Substitutions in an antibody Fv against an ankyrin repeat protein

The target was an ankyrin repeat domain-containing protein from Gammaproteobacteria.

Target sequence: MIGHKWKEYGFDRLFDAVLFSPELVPTMIKDEPELLKCENYAGETVLQFFSLEGKLDIVDLLLQCGAVADEWSIYFASEMGHLDVILMLFESGGVPNVRACKNAFMRSNPKKFKAKQMRKLFNSYGYEWRPKSLHEL

Starting Fv, numbered sequentially along each chain: VH: EVQLVQSGAEVKKPGSSVKVSCKASGGTFISYLYSWVRQAPGQGLEWMGVINPLKDNTNYAQKFQGRVTITADESTSTAYMELSSLRSEDTAVYYCARQSRGLDSRFSWGQGTLVTVSS VL: NFMLTQPHSVSESPGKTVTISCTRSSGSFRLYYAQWYQQRPGSAPTTVIYENNKRPSGVPDRFSGSIDSSSNSASLTISGLKTEDEADYYCQSVDFDEKVVVFGGGTKLTVL

A model of the two together, with the target as the first chain:
Amino acid sequence: MIGHKWKEYGFDRLFDAVLFSPELVPTMIKDEPELLKCENYAGETVLQFFSLEGKLDIVDLLLQCGAVADEWSIYFASEMGHLDVILMLFESGGVPNVRACKNAFMRSNPKKFKAKQMRKLFNSYGYEWRPKSLHEL
Amino acid sequence: EVQLVQSGAEVKKPGSSVKVSCKASGGTFISYLYSWVRQAPGQGLEWMGVINPLKDNTNYAQKFQGRVTITADESTSTAYMELSSLRSEDTAVYYCARQSRGLDSRFSWGQGTLVTVSS
Amino acid sequence: NFMLTQPHSVSESPGKTVTISCTRSSGSFRLYYAQWYQQRPGSAPTTVIYENNKRPSGVPDRFSGSIDSSSNSASLTISGLKTEDEADYYCQSVDFDEKVVVFGGGTKLTVL
């Protein structure tokens, strides 16, 4: 009946803790590091969920506890244009899929100023983000 | 603005399968989750399952596990629900519903598709 | 899976206030928000409350939502009741570990 897979069970405990008991999170993850890999019904980890939501303090907490700044977390933060979260993920050693991040971000037709900020952020870490067209220059 | 347009009503025989489509507009198709919810005549709403098209990740209600298949086609912005081994109690209106992946988990609903299972 | 329990029906007169309850059997509405949908006969459901107490654009402010953590219940309150409010109302929530979406059984609101 109950599948005992670290990736599929425990999402709720970590999710609740980062929202309402953040002081407990370091101990929880030290005791059960696989909590960082548990997924919700959409196949998203807690880090990925809050990268999409742009919750910088929660993302910071999870990274300090050993969460890996994975490509999906960067993708979700990029899709939503959360520059501060992207910066933090890069500082933690995250490596983006640049084309995927650019495509996800640009589909919302972002303002020129925001698109320029995203390009500069990626380029500053050595990730090649070319303007899509001359009007992005 | 979200629009979810579903395929037309169907009449099916017991033991057959039905596949209902849901074409989405408004926003980027792969940025959302798509659920299927059914409602038998005079009854309440019953969740069947969900797909995350971005990750090709599905989860089904246990009642429908093994009979339902939910799929998505990014190129046409269309989600599909297929229900096999149809029985008369599967007669219902089948809704597709879209939600964001984040904290805003409210459903935006399609118009519904009546599936009638009769001999 | 968890359950959401609603009264089968409620009724009240125009101009009055009605409250529809939704009790969650496990997990907390503090963690898993309640959504409320209105369904008129022959129509698809529409959202009247999301994230426990938020109204979508176009929903009148006489619709309000709340939770009570001690009873683990959500409530939809409709003040200044109008005959057009006569509909079925469903609460809905999720559980990420159980990987499910659950609807309450629905409440038929009659405006007398």
């Amino acid at each position: 009946m109950i599948g005992h897979k670290w990736k599929e069970y425990g999402f709720d405990r970590l999710f609740d803790a980062v929202l309402f008991s953040p002081e407990l999170v370091p101990t929880m993850i030290k005791d059960e590091p696989e909590l960082l890999k548990c997924e919700n019904y959409a196949g998203e980890t807690v880090l990925q969920f809050f990268s999409l939501e742009g919750k910088l303090d929660i993302v910071d907490l999870l990274l300090q506890c050993g969460a890996v700044a994975d490509e999906w977390s960067i993708y979700f933060a990029s899709e939503m244009g959360h520059l501060d979260v992207i910066l933090m993920l890069f500082e933690s050693g995250g490596v983006p899929n640049v084309r995927a991040c650019k495509n996800a971000f640009m589909r919302s037709n972002p303002k020129k100023f925001k698109a320029k900020q995203m390009r500069k952020l990626f380029n500053s870490y050595g990730y090649e983000w070319r303007p899509k067209s001359l009007h992005e220059l | 603005e979200v629009q979810l347009v579903q395929s037309g009503a169907e009449v099916k025989k017991p033991g057959s399968s039905v596949k209902v489509s849901c074409k989405a507009s408004g926003g980027t198709f792969i940025s959302y989750l798509y659920s299927w919810v059914r409602q038998a005549p005079g009854q309440g709403l019953e969740w069947m399952g969900v797909i995350n098209p971005l990750k090709d990740n599905t989860n089904y209600a246990q009642k429908f596990q093994g009979r339902v298949t939910i799929t998505a086609d990014e190129s046409t912005s269309t989600a599909y629900m297929e229900l096999s081994s149809l029985r008369s109690e599967d007669t219902a209106v089948y809704y597709c519903a879209r939600q964001s992946r984040g904290l805003d988990s409210r459903f935006s609903w399609g118009q519904g598709t009546l599936v009638t299972v009769s001999s | 899976n968890f359950m959401l329990t609603q009264p089968h029906s409620v009724s009240e007169s125009p101009g009055k206030t009605v409250t529809i309850s939704c009790t969650r059997s496990s997990g907390s509405f503090r963690l898993y928000y309640a959504q409320w949908y209105q369904q008129r006969p022959g129509s698809a459901p529409t959202t009247v409350i999301y994230e426990n107490n938020k109204r979508p654009s176009g929903v009148p402010d006489r619709f309000s939502g709340s939770i009570d953590s001690s009873s683990n219940s959500a409530s939809l309150t409709i003040s200044g009741l109008k005959t057009e409010d006569e509909a079925d109302y469903y609460c809905q929530s999720v559980d990420f570990d159980e990987k499910v979406v659950v609807f309450g059984g629905g409440t038929k609101l009659t405006v007398l």

All structures and effects described here were computed, and none was measured by experiment.

1. The first variant had asparagine in place of L:Glu98 (L: marks the light chain and H: the heavy; target residues have no prefix). This CDR-L3 glutamate made no lasting target contact. The substitution was predicted to be tolerated, and the starting design remained the current lead. The asparagine only grazed Tyr9, so there was probably little to gain or lose.

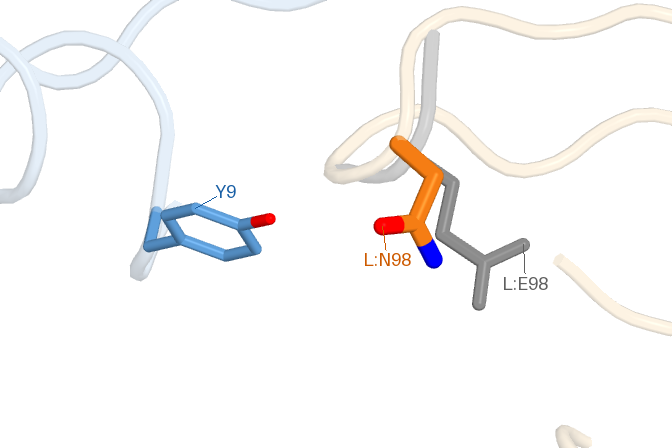
Asparagine in place of L:Glu98 near Tyr9, with the old side chain gray, the new one orange and the target blue. Throughout, dashed lines are the polar contacts of just the one model drawn; the discussion ignores those that don't recur across predictions.

2. Leucine was tried in place of H:Arg101, a CDR-H3 residue that lay against Glu44 and Phe76 and formed salt bridges with Glu44 and Glu79. Predicted binding was essentially unchanged, and arginine stayed. Leucine touched Glu44, Leu52 and Phe76, suggesting that nonpolar packing could compensate for the lost charge pairs.

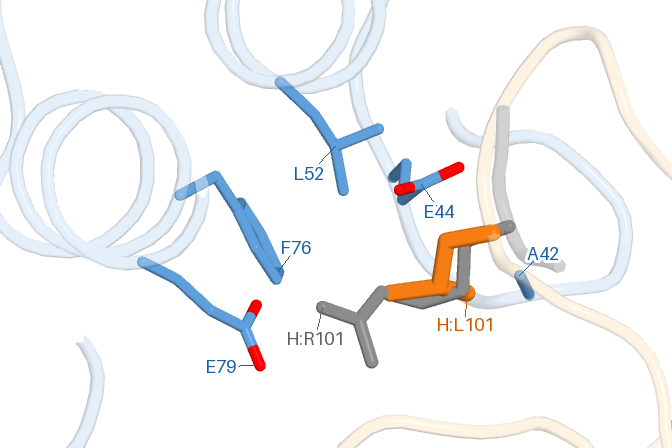
Leucine in place of H:Arg101, with Glu44, Leu52, Phe76 and Glu79.

3. Serine went in place of H:Val50, which brushed Tyr41 from CDR-H2. The change was predicted to be neutral and was not kept. Serine made no persistent contact, and L:Phe96 lost its packing against Phe49; apparently neither loss cost much.

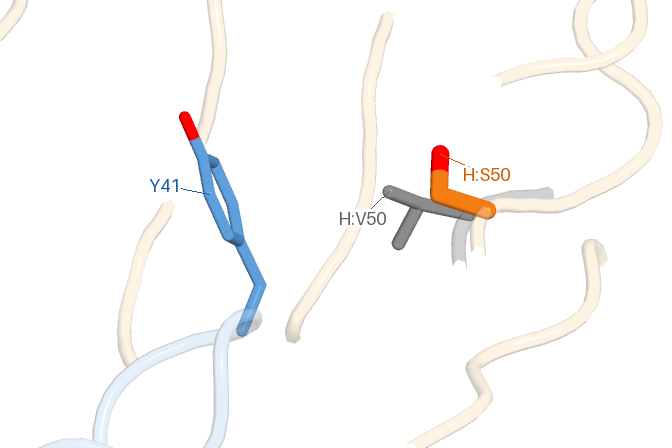
Serine in place of H:Val50, with Tyr41.

4. This variant combined aspartate in place of H:Thr28, tryptophan in place of H:Leu54, valine in place of H:Arg101 and asparagine in place of H:Leu103. H:Thr28 had touched Arg107; H:Leu54, Trp72, Tyr75 and Phe76; H:Arg101, Glu44, Phe76 and Glu79; and H:Leu103, Phe49 and Glu53. The set was predicted to destabilize the complex greatly and was dropped. Although H:Asp28 hydrogen-bonded to Tyr75 and H:Asn103 to Glu53, the binder shifted, and H:Lys55 lost Gln48 and Trp72. The bulky tryptophan, now against those same residues, may have displaced the lysine, but no substitution could be blamed individually.

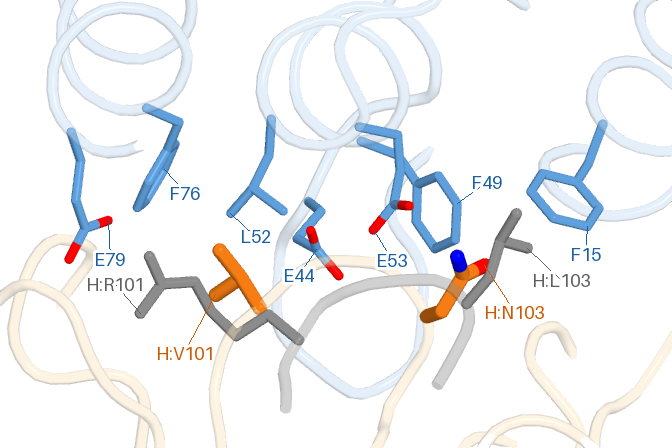
Valine in place of H:Arg101 and asparagine in place of H:Leu103, with Glu44, Phe49, Glu53 and Phe76.

5. Isoleucine was placed in CDR-L1, in place of L:Leu31, which rested on Phe15 and Asp16. This was predicted to stabilize the complex, and the variant became the current lead. Isoleucine kept both contacts and added Phe20, although L:Phe96 lost Phe49. Its earlier branching may have fitted this aromatic helical surface more closely.

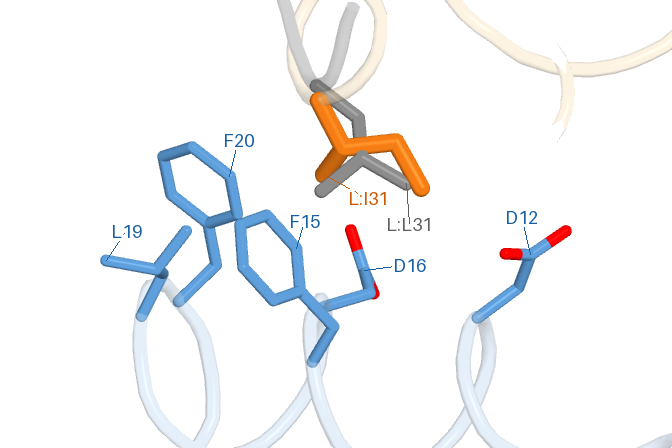
Isoleucine in place of L:Leu31, with Phe15, Asp16 and Phe20.

6. Next came alanine in place of L:Lys99, which lay along Asn40 and Tyr41. The variant was expected to be a weaker binder, so lysine was retained. Alanine reached only Tyr41, and its methyl group was probably too short to cover this target loop.

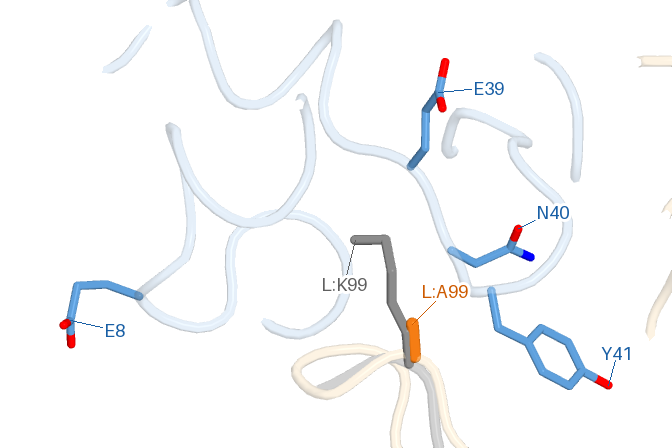
Alanine in place of L:Lys99, with Glu39, Asn40 and Tyr41.

7. Threonine was tested in place of L:Ile31, which contacted Phe15, Asp16 and Phe20. It was predicted to be tolerated, without displacing the current lead. Threonine, also beta-branched, kept Phe15 and Asp16, and a new hydrogen bond to Asp16 plausibly offset the loss of Phe20.

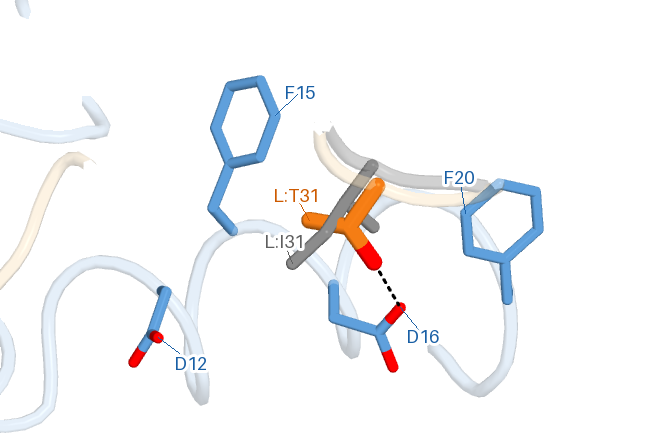
Threonine in place of L:Ile31, with Phe15, Asp16 and Phe20.

8. Tyrosine went in place of H:Leu103, which sat against Phe49 and Glu53 and hydrogen-bonded to Glu53 through its own backbone. The substitution was predicted to be advantageous and was carried forward. Tyrosine preserved these interactions and also reached Phe15 and Phe50. The larger ring probably filled space among the target's phenylalanines that leucine had left open.

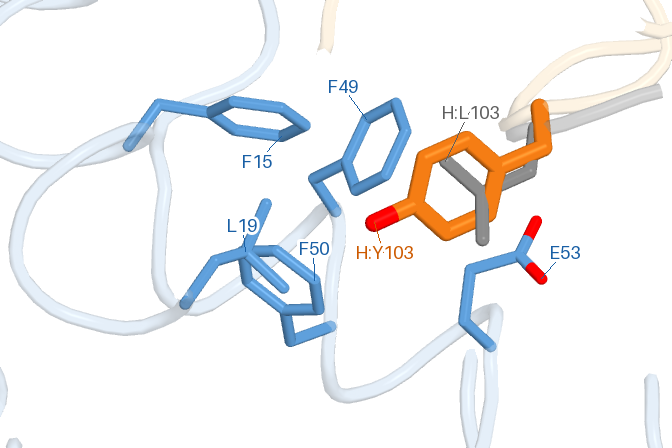
Tyrosine in place of H:Leu103, with Phe15, Phe49, Phe50 and Glu53.

9. In CDR-H1, threonine was tried in place of H:Ile30, which only skimmed Tyr75 and Arg107. Expected binding stayed about level, and isoleucine remained. Threonine made just a glancing contact with Arg107, consistent with a peripheral position.

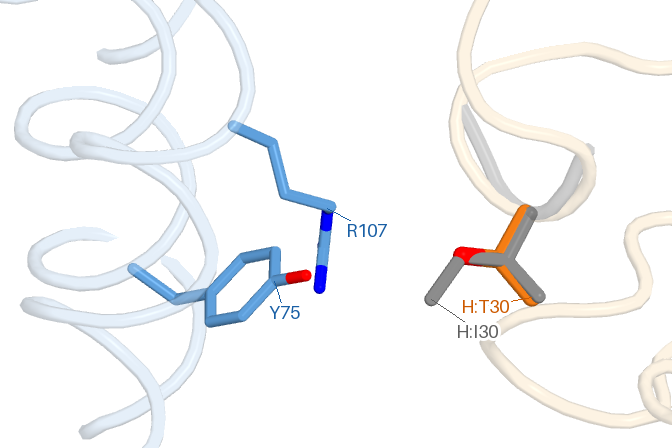
Threonine in place of H:Ile30, with Tyr75 and Arg107.

10. Glutamate was introduced in place of L:Arg30, which formed a salt bridge with Asp16 and leaned on Phe20. This was predicted to be damaging and was not adopted. Glutamate lost the bridge and scarcely reached Phe20. Reversing the charge likely turned attraction to Asp16 into repulsion.

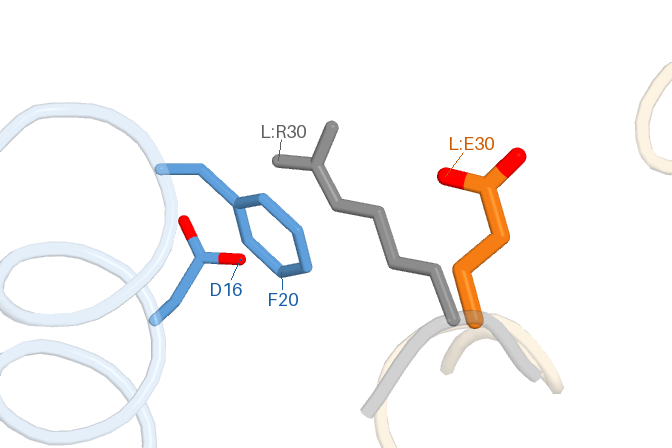
Glutamate in place of L:Arg30, with Asp16 and Phe20.

11. This variant carried valine in place of H:Leu54, phenylalanine in place of H:Asn57, histidine in place of H:Gln99 and asparagine in place of H:Asp104. H:Leu54 had covered Trp72, Tyr75 and Phe76, while H:Asn57 touched Ala42 and hydrogen-bonded to the Tyr41 backbone. H:Gln99 had hydrogen-bonded to Tyr41, and H:Asp104 had no regular partner. The variant was expected to be a stronger binder and became the current lead. H:Val54 kept Trp72 and Tyr75, H:Phe57 lay over Ala42 and Gly43, H:His99 packed against Tyr41, and H:Asn104 still lacked a partner. Elsewhere, L:Glu98 gained a hydrogen bond to Tyr9, while losses included the salt bridge from H:Arg101 to Glu44. Ring packing on the loop, or less negative charge facing an acidic target, may have helped, but the contributions could not be separated.

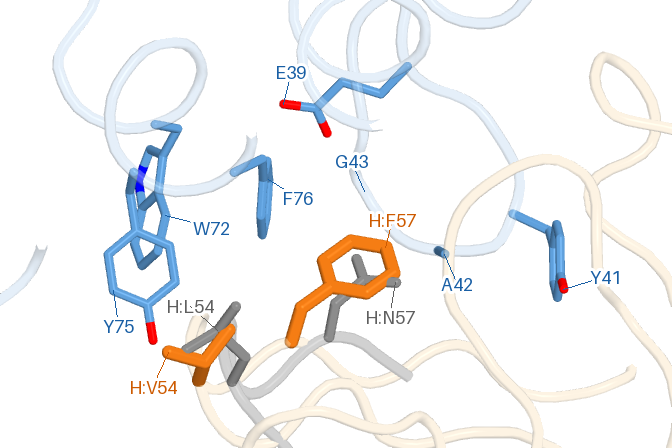
Phenylalanine in place of H:Asn57 and valine in place of H:Leu54, with Ala42, Gly43, Trp72 and Tyr75.

12. Aspartate in place of both H:Val50 and H:Asn52 was combined with proline in place of L:Asp97 and alanine in place of L:Lys99. H:Val50 had grazed Tyr41, and the others had hydrogen-bonded to target backbone: H:Asn52 at Ala42, L:Asp97 at Gly10, Phe11 and Asp12, and L:Lys99 at Glu39. The combination was predicted to be severely damaging and was discarded. The binder could not be placed reliably, leaving its new contacts unknown. Disruption of those hydrogen bonds was a plausible cause, although only the alanine had been tried alone.

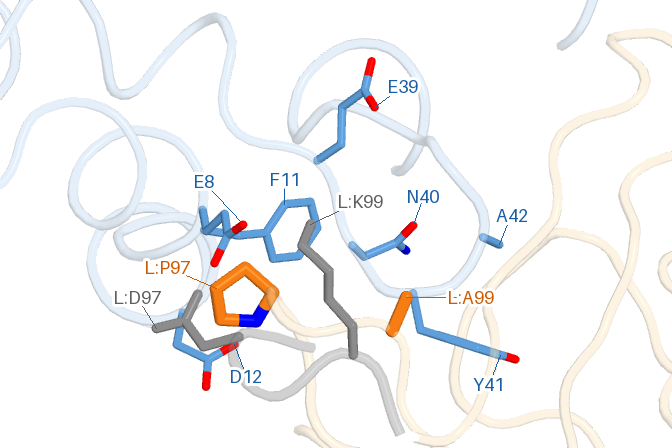
Proline in place of L:Asp97 and alanine in place of L:Lys99, overlaid on the current lead's pose, with Phe11, Asp12, Glu39 and Tyr41.

13. Asparagine was tested in place of H:Arg101, which by now rested on Leu52 and Phe76 and paired with Glu79. It was predicted to destabilize the complex sharply, and arginine was kept. Asparagine hydrogen-bonded to Glu44 but lost those former partners. Since uncharged leucine had been tolerated in an earlier background, the missing nonpolar packing probably mattered more than the charge.

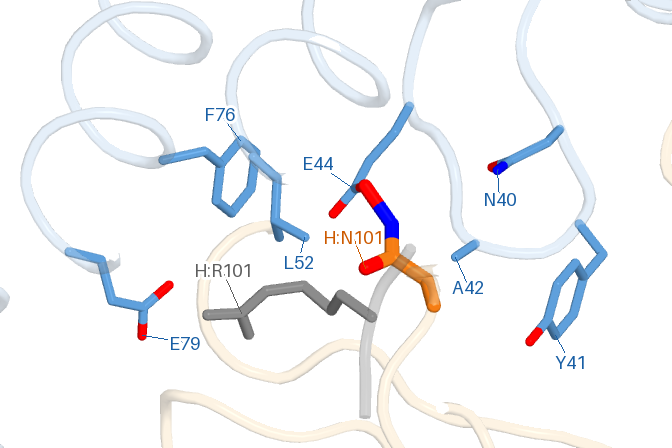
Asparagine in place of H:Arg101, with Glu44, Leu52, Phe76 and Glu79.

14. Leucine in place of H:Val54 came with lysine in place of L:Arg30, glycine in place of L:Val94 and asparagine in place of L:Glu98. H:Val54 had contacted Trp72 and Tyr75; L:Arg30, Asp16 and Phe20; L:Val94, Tyr41; and L:Glu98, Tyr9. The variant was expected to be a far weaker binder and was set aside. Leucine regained Phe76, but lysine and glycine held no stable contacts, and asparagine merely brushed Glu8. H:Asn59 and L:Val101 also let go of Tyr41, although H:Phe57 gained it. A looser hold on Tyr41 and Asp16 may have been responsible, but no single cause was isolated.

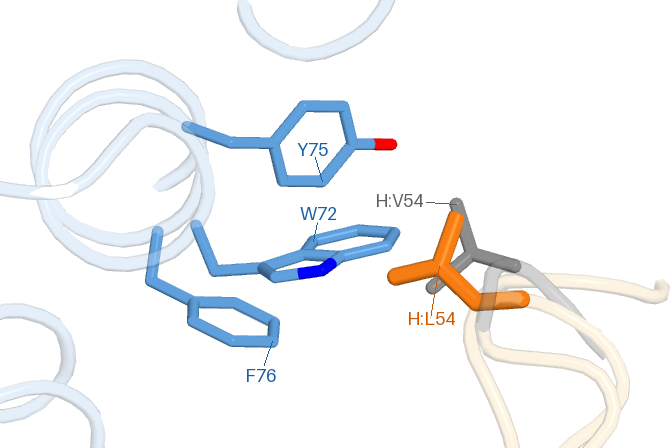
Leucine in place of H:Val54, with Trp72, Tyr75 and Phe76.

The best design overall was variant 11, which carried L:Ile31, H:Val54, H:Phe57, H:His99, H:Tyr103 and H:Asn104. Its interface was modelled with confidence, and it was expected to be a far stronger binder than the starting Fv.

Final sequence: VH: EVQLVQSGAEVKKPGSSVKVSCKASGGTFISYLYSWVRQAPGQGLEWMGVINPVKDFTNYAQKFQGRVTITADESTSTAYMELSSLRSEDTAVYYCARHSRGYNSRFSWGQGTLVTVSS VL: NFMLTQPHSVSESPGKTVTISCTRSSGSFRIYYAQWYQQRPGSAPTTVIYENNKRPSGVPDRFSGSIDSSSNSASLTISGLKTEDEADYYCQSVDFDEKVVVFGGGTKLTVL

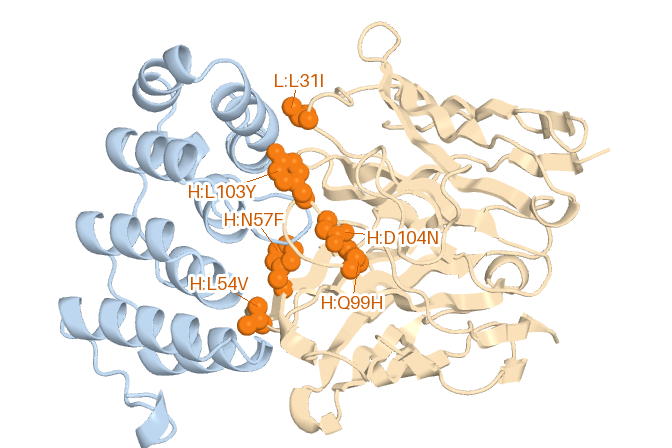
The final complex, with the target pale blue, the binder pale orange and side chains that differ from the start as orange spheres.

Against the target's helices, the predictions favored nonpolar packing: an aromatic ring at H:103 among Phe15, Phe49 and Phe50, a beta-branched residue at L:31, and arginine or leucine at H:101 to reach Phe76. They also favored arginine at L:30, opposite Asp16. In the best model, H:Leu33, H:Phe57, H:His99, L:Val94, L:Phe96, L:Lys99 and L:Val101 enclosed the Tyr41 loop, while H:Asn52, H:Lys55, H:Asn59 and L:Asp97 hydrogen-bonded to target backbone. H:Val54, H:Phe57, H:His99 and H:Asn104 were supported only as a group. The predictions argued against an acid at L:30, a short polar residue at H:101 and truncation of L:Lys99, and against combinations that stripped packing from Tyr41 or replaced several backbone-binding residues at once.